Q: What surface of the target does the binder cover?

A: It covers a patch of strands, loops and a short helical stretch on a molybdenum cofactor sulfurase middle domain-containing protein from Alcaligenes. The complexes are computed models, so every structure and binding outcome is a prediction rather than a measurement.

Q: The target sequence is: MVQAMSARDVVSLPQETVCLLQGGPALSGSKALACKGRWVLGDDQGQVLAADALPALAGLSVELRFGQLVLRAPGMLRLEIEVDVIEDDPDSFSLWQENGQSVQLVDEGDLPAHWFSRYTGQPLRLLKRLSQTTKPPAL

The starting nanobody, numbered sequentially along its chain, is: QLQLVESGGGLVQAGGSMRLSCAASRNFVIKEMGWHRQAPGKQRELVAKIRNGVTNYADSVKGRFTISRDNTKNTVYLQMNSLKVEDTAVYYCAAGTLFREGLYWGQGTQVTVSS

Folding the sequences together gives this model.
Amino acid sequence: MVQAMSARDVVSLPQETVCLLQGGPALSGSKALACKGRWVLGDDQGQVLAADALPALAGLSVELRFGQLVLRAPGMLRLEIEVDVIEDDPDSFSLWQENGQSVQLVDEGDLPAHWFSRYTGQPLRLLKRLSQTTKPPAL
Amino acid sequence: QLQLVESGGGLVQAGGSMRLSCAASRNFVIKEMGWHRQAPGKQRELVAKIRNGVTNYADSVKGRFTISRDNTKNTVYLQMNSLKVEDTAVYYCAAGTLFREGLYWGQGTQVTVSS
């Protein structure tokens, strides 16, 4: 059945929804779309977690407000992460494995790492994908 | 767990050169690697370390030793030139990770410099 949009679709009119954090909840809006797929979690084996690796991530509340990614979950203090950061600190880059390929990612630091590790019950770090204008350090 | 395996030690005459290697069992989550040494009856001391291309050396080896790292092989090297009898020690590879404070250690490799 392929139809033009009908009146019955008005309440459910799709807005583009995307996950900002791989495996997390979807958001809508132009700012969410600009951050599509930007954050991933890495484990203590050096692996980037697949979207379906941790069902607990579905329980997150994720918002974009005032240039920040705002994360909430049951039993957790709010976590806020700056969205538009120029990545020029060499200590923030690290090498990870994703689907059999090495990828260089930005580590968002100890506070997000402790937050996600506490929420999920396993050691994790929050990582950000590089923008095209970021020059990572030489491997 | 992360394992570190050293190689390249042995006997060398004073003034000679030797290269140590250390391979990590995992390619990832290592933020720094380095070398420490322990001579008989002495405390273990830092020799050299490297983190994201930035190196740091003990004063006693500066200018004679060079540390380098191949992140694609997750291997660190210590090129030791102009060796002296006082460089005789067990050399230990060390690595720091993103997930724990402290260092992982190799089993050590003996370096003996004869006069």
């Amino acid at each position: 059945m392929v139809q033009a949009m009908s009146a019955r679709d008005v309440v459910s009119l799709p807005q583009e929804t995307v996950c900002l954090l791989q495996g997390g909840p979807a958001l809508s809006g132009s700012k969410a779309l600009a951050c599509k797929g930007r954050w991933v979690l890495g484990d203590d084996q050096g692996q980037v977690l697949a979207a379906d690796a941790l069902p607990a991530l579905a329980g997150l509340s994720v918002e974009l407000r005032f240039g920040q990614l705002v994360l909430r979950a049951p039993g957790m203090l709010r976590l806020e992460i700056e969205v538009d950061v120029i990545e020029d600190d060499p200590d923030s880059f690290s090498l990870w494995q994703e689907n059999g390929q090495s990828v260089q990612l930005v580590d968002e630091g100890d506070l997000p790492a402790h937050w996600f590790s506490r929420y999920t019950g396993q050691p994790l770090r929050l990582l950000k994908r590089l923008s095209q204008t970021t020059k990572p350090p030489a491997l | 767990q992360l394992q570190l395996v050293e190689s390249g030690g042995g006997l060398v005459q004073a003034g000679g050169s030797m290269r140590l290697s250390c391979a990590a069992s995992r390619n990832f989550v290592i933020k720094e690697m380095g070398w420490h040494r322990q001579a008989p009856g002495k405390q273990r001391e830092l020799v050299a370390k490297i983190r994201n291309g930035v190196t740091n050396y003990a004063d006693s080896v500066k200018g004679r030793f060079t540390i380098s790292r191949d992140n694609t092989k997750n291997t660190v090297y210590l090129q030791m030139n102009s060796l002296k009898v006082e460089d005789t020690a067990v050399y230990y590879c060390a690595a720091g990770t993103l997930f724990r404070e402290g260092l992982y250690w190799g089993q050590g490799t003996q370096v003996t410099v004869s006069s």

Does V54R improve the fit with the target?

A: Yes, predicted binding improves. The starting design has no reliable pose, whereas R54, in CDR2, forms a salt bridge with target D91. Pairing these charges probably helps anchor the loop. This mutant becomes the reference, the best design so far, on which further changes build.

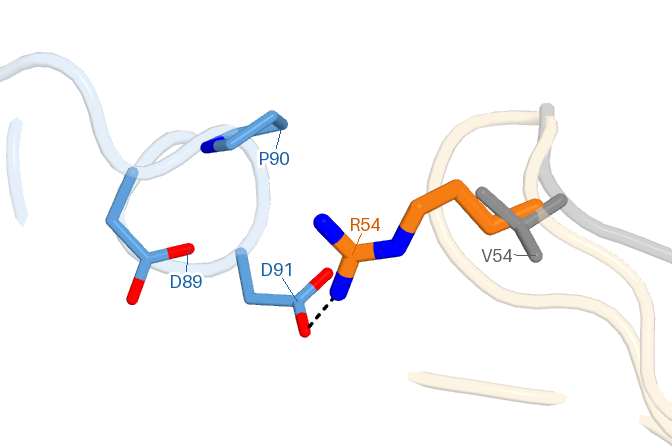
V54R is shown near target D89, P90 and D91, with the old side chain gray, the new one orange and target residues blue. Throughout, dashed lines are the polar contacts of just the one model drawn; the discussion ignores those that don't recur across predictions.

Q: Would R54G with L98G bind less well than the reference?

A: Yes, far less well in the prediction. R54 pairs with target D91, while L98 in CDR3 rests against target W96 and R125 and makes a backbone hydrogen bond to the latter. Glycines remove both side chains, and no dependable pose remains.

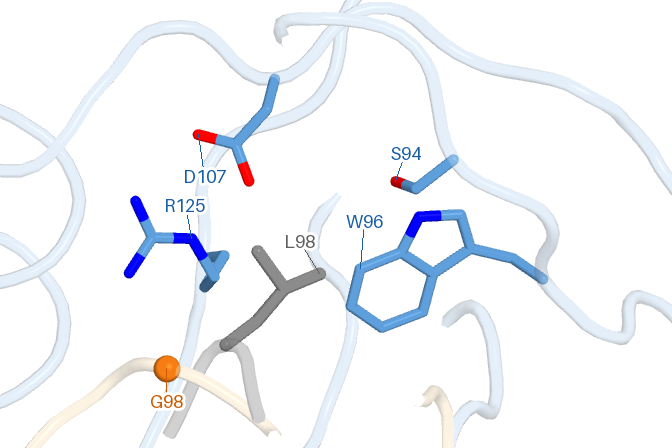
L98G is overlaid on the earlier pose beside target S94, W96, D107 and R125.

Q: Does F99L make a better or a worse binder?

A: A far worse one, as modelled. F99 in CDR3 nestles among target D43, D44, W96, P123, L124 and R125. The mutant cannot be placed reliably, suggesting that leucine is no substitute for the broad aromatic ring.

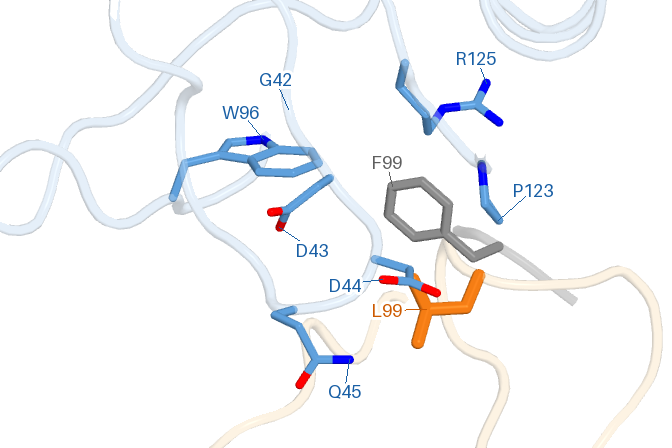
F99L is overlaid on the earlier pose near target D43, D44, W96, P123 and R125.

Q: Tighter or looser binding after F28S with E32F?

A: Looser, by prediction. Neither CDR1 residue touches the target consistently in the reference, yet the mutant has no clear pose. The contacts do not explain this loss.

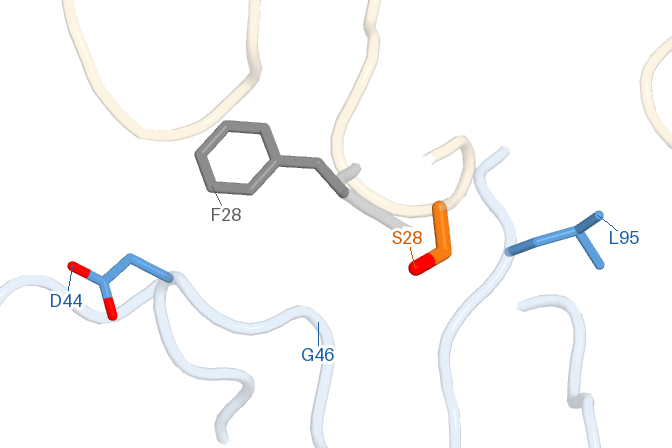
F28S is overlaid on the earlier pose near target D44, G46 and L95.

Q: Does F28V with L98Y improve complementarity?

A: No, predicted binding worsens greatly. F28 has no stable contact to lose, but L98 lies against target W96 and R125. Tyrosine may be too bulky there, though an uncertain pose and paired changes leave the cause open.

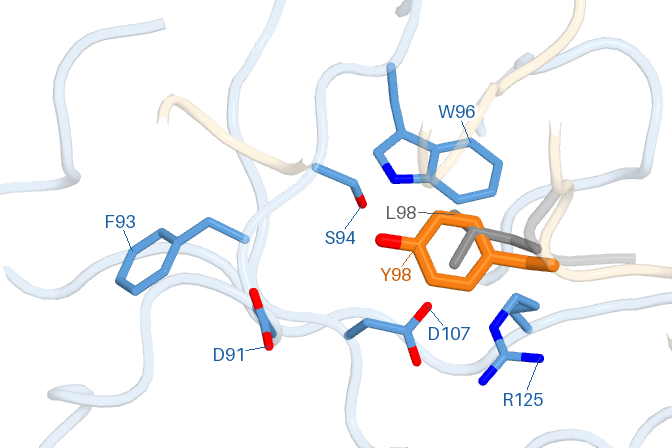
L98Y is shown with target S94, W96, D107 and R125.

Q: Would the R26Y and L98D mutant bind less well?

A: Yes, it is expected to bind far less well, and its placement is unresolved. R26 in CDR1 only grazes target Q45. Aspartate at 98 might seem a partner for target R125, but it probably sacrifices leucine's nonpolar packing. Neither change is tested alone.

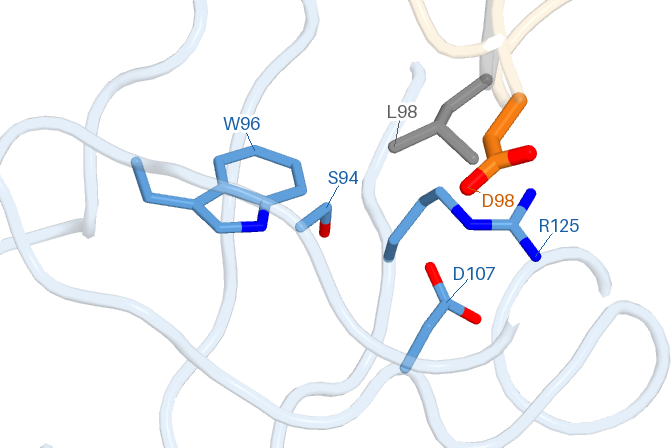
L98D is overlaid on the earlier pose beside target S94, W96, D107 and R125.

Q: Is the binder better or worse with E32Y and R54V?

A: Far worse in the model, with no convincing pose. E32 has no regular target partner, while restoring V54 removes the salt bridge to target D91. That fits the earlier gain from arginine, though E32Y may contribute.

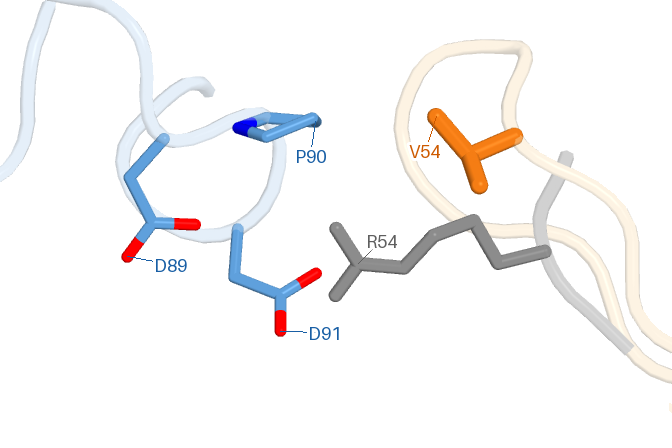
R54V is shown with target D89, P90 and D91.

Q: Tighter or looser after V29A?

A: Tighter, as predicted. Both residues pack from CDR1 against target W96, but A29 adds a backbone-to-backbone hydrogen bond with target L95, and binder F28 gains contact with target S102. The smaller side chain plausibly lets the backbones approach. This mutant is the new reference.

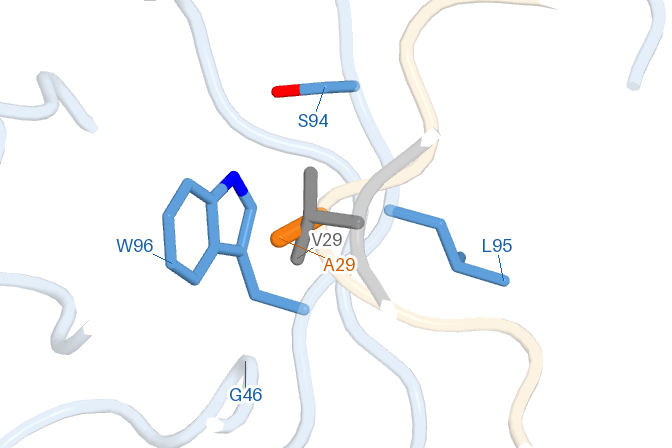
V29A is shown with target G46, S94, L95 and W96.

Q: Do F28T and L103P improve the interface?

A: Yes, computed binding improves, and both changes carry forward. In the current reference, F28 lies against target G46, L95, W96, Q97 and S102; threonine keeps all but S102. Binder R26 gains packing against target Q45, while R54 loses it against target P90. Position 103 in CDR3 makes no lasting contact either way. Proline might stiffen that loop, but neither change can take sole credit.

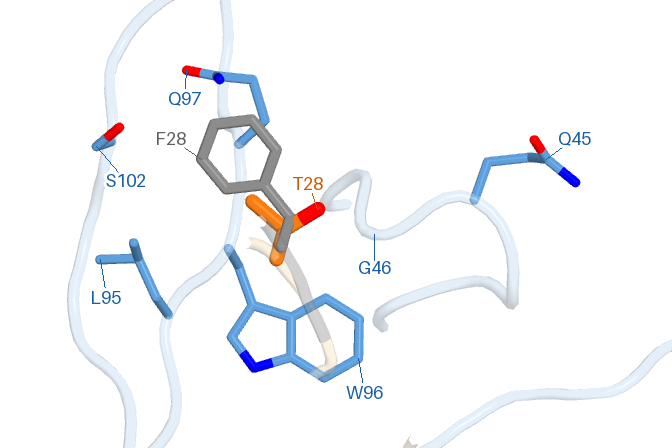
F28T is shown with target Q45, G46, L95, W96, Q97 and S102.

Q: Would L98I bind less well than this reference?

A: Yes, far less well by prediction. Isoleucine still meets target W96 and R125 and adds S94, but the backbone hydrogen bond to R125 disappears. Binder R51 and N52 also lose hydrogen bonds to the target backbone, and binder E101 approaches the like-charged target D44. New contacts, including a salt bridge from R100 to target D110, evidently do not compensate. Branching nearer the backbone may shift the whole interface.

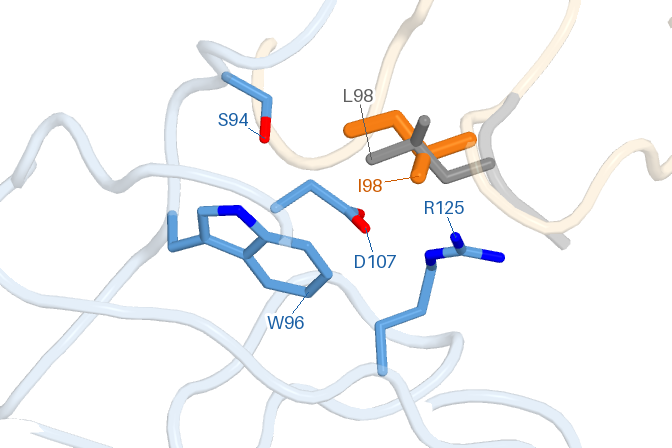
L98I is shown with target S94, W96, D107 and R125.

Q: Do L98Y and F99G give a better or a worse binder?

A: A far worse predicted binder. The nanobody adopts a different pose, and neither position keeps a stable contact. Losing their shared grip on target W96 and R125 is the likely cause.

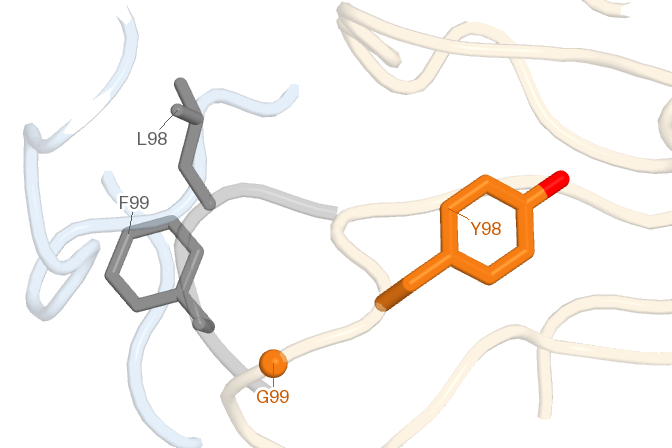
F99G and L98Y are shown with the old binder laid onto the new pose and no target residue close enough to draw.

Q: Tighter or looser after A29V with L98N?

A: Much looser in the model, without a trustworthy pose. A29V reverses the change that brings the hydrogen bond to target L95, and L98N puts a polar amide where leucine meets target W96 and R125. Both could hurt.

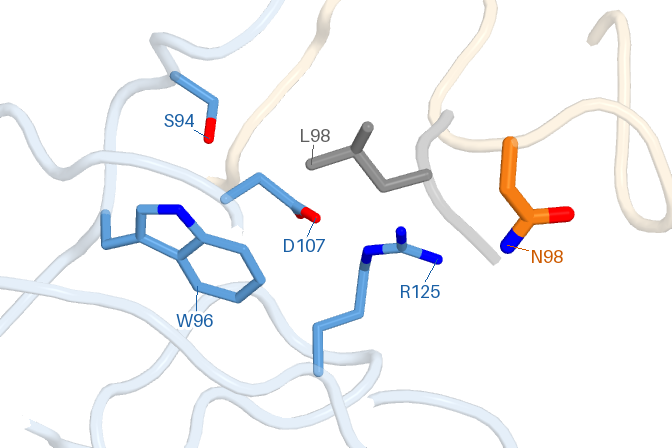
L98N is overlaid on the earlier pose beside target S94, W96, D107 and R125.

Q: Does G53T with R54I improve complementarity?

A: No, predicted binding worsens. G53 in CDR2 brushes target A138, and threonine adds only glancing contacts with target P90 and P137. I54 trades the salt bridge to target D91 for packing against P90. Binder R51 loses its hydrogen bond to target D91 and N52 its contact with target P137, although R100 gains a salt bridge to target D110. Nonpolar contact seems a poor replacement for the charge pair.

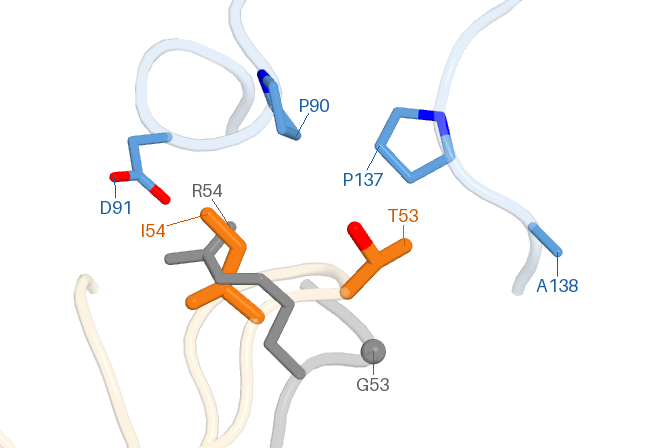
G53T and R54I are shown with target P90, D91, P137 and A138.

Q: Would A29W bind less well than the reference?

A: Yes, far less well, as computed. A29 sits against target W96 with its backbone bonded to target L95. The mutant has no settled pose, probably because tryptophan is too large for that close approach.

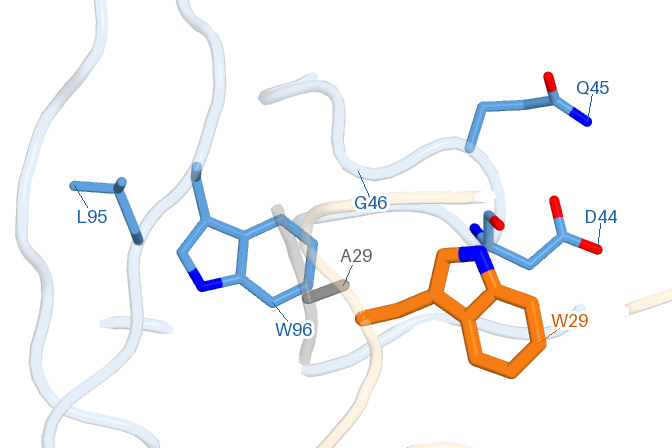
A29W is shown with target D44, Q45, G46, L95 and W96.

Q: Is the binder better or worse with G102E?

A: Neither; predicted binding stays comparable. This CDR3 position has no persistent target contact as glycine or glutamate, and the reference stays as it is.

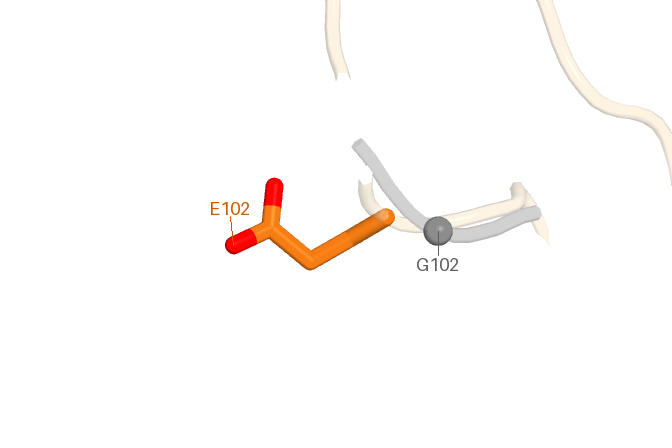
G102E is shown with no target residue close enough to draw.

Q: Tighter or looser after G96K together with G102E?

A: Tighter, by prediction, and both changes join the reference. Since G102E alone makes little difference, G96K appears to matter, by itself or in combination. Neither CDR3 position holds a target contact before or after, so the contacts do not explain the gain.

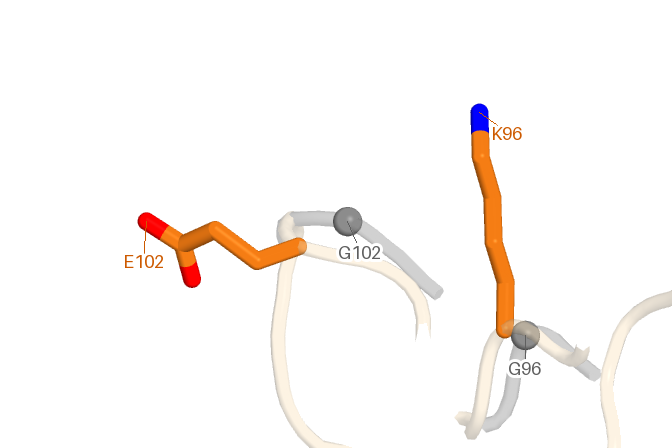
G96K and G102E are shown with no target residue close enough to draw.

Q: Does R51M improve the fit?

A: No, modelled binding is about the same, and the reference keeps R51. This CDR2 arginine meets target D91 through packing, a salt bridge and a hydrogen bond to its backbone. Methionine keeps only the packing, while binder N52 gains contact with target F93. That gain, or R54's own bridge to target D91, may cushion the loss.

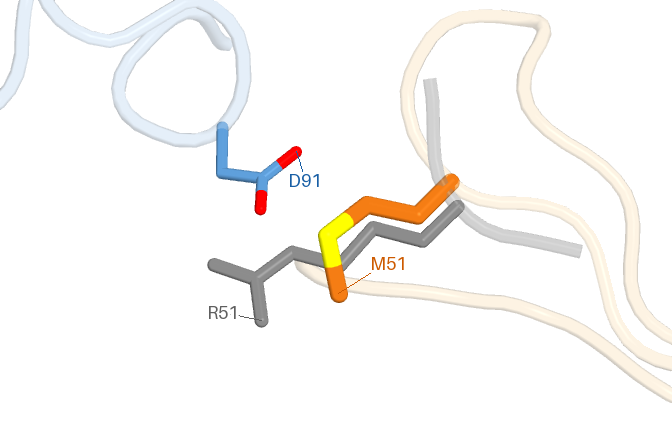
R51M is shown with target D91.

Q: Which design is best overall?

A: The one carrying F28T, V29A, V54R, G96K, G102E and L103P. It has a confidently modelled interface and is predicted to bind far better than the start. Its sequence is: QLQLVESGGGLVQAGGSMRLSCAASRNTAIKEMGWHRQAPGKQRELVAKIRNGRTNYADSVKGRFTISRDNTKNTVYLQMNSLKVEDTAVYYCAAKTLFREEPYWGQGTQVTVSS

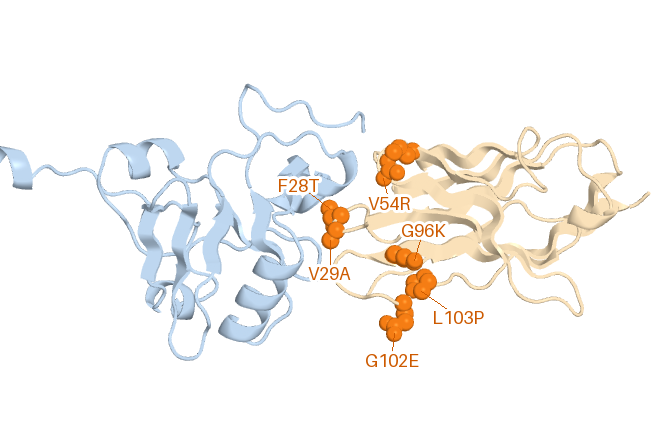
The whole final complex is shown with the target pale blue, the binder pale orange and side chains that differ from the start as orange spheres.

Q: What does this target want from a binder?

A: The predictions favor leucine at 98 and an aromatic phenylalanine at 99, together covering target W96 and R125. In CDR1 they favor a small alanine at 29, bonded through its backbone to target L95, with T28 packing alongside. In CDR2 they favor a positive arginine at 54 facing target D91, with N52 hydrogen bonding to the backbone of target P90 and F93, while position 51 tolerates methionine. K96, E102 and P103 belong to favored combinations without steady contacts of their own.

The predictions argue against bulk at 29, losing the charge at 54 and removing the ring at 99. They also disfavor every mutant here that replaces L98, even with its isomer isoleucine.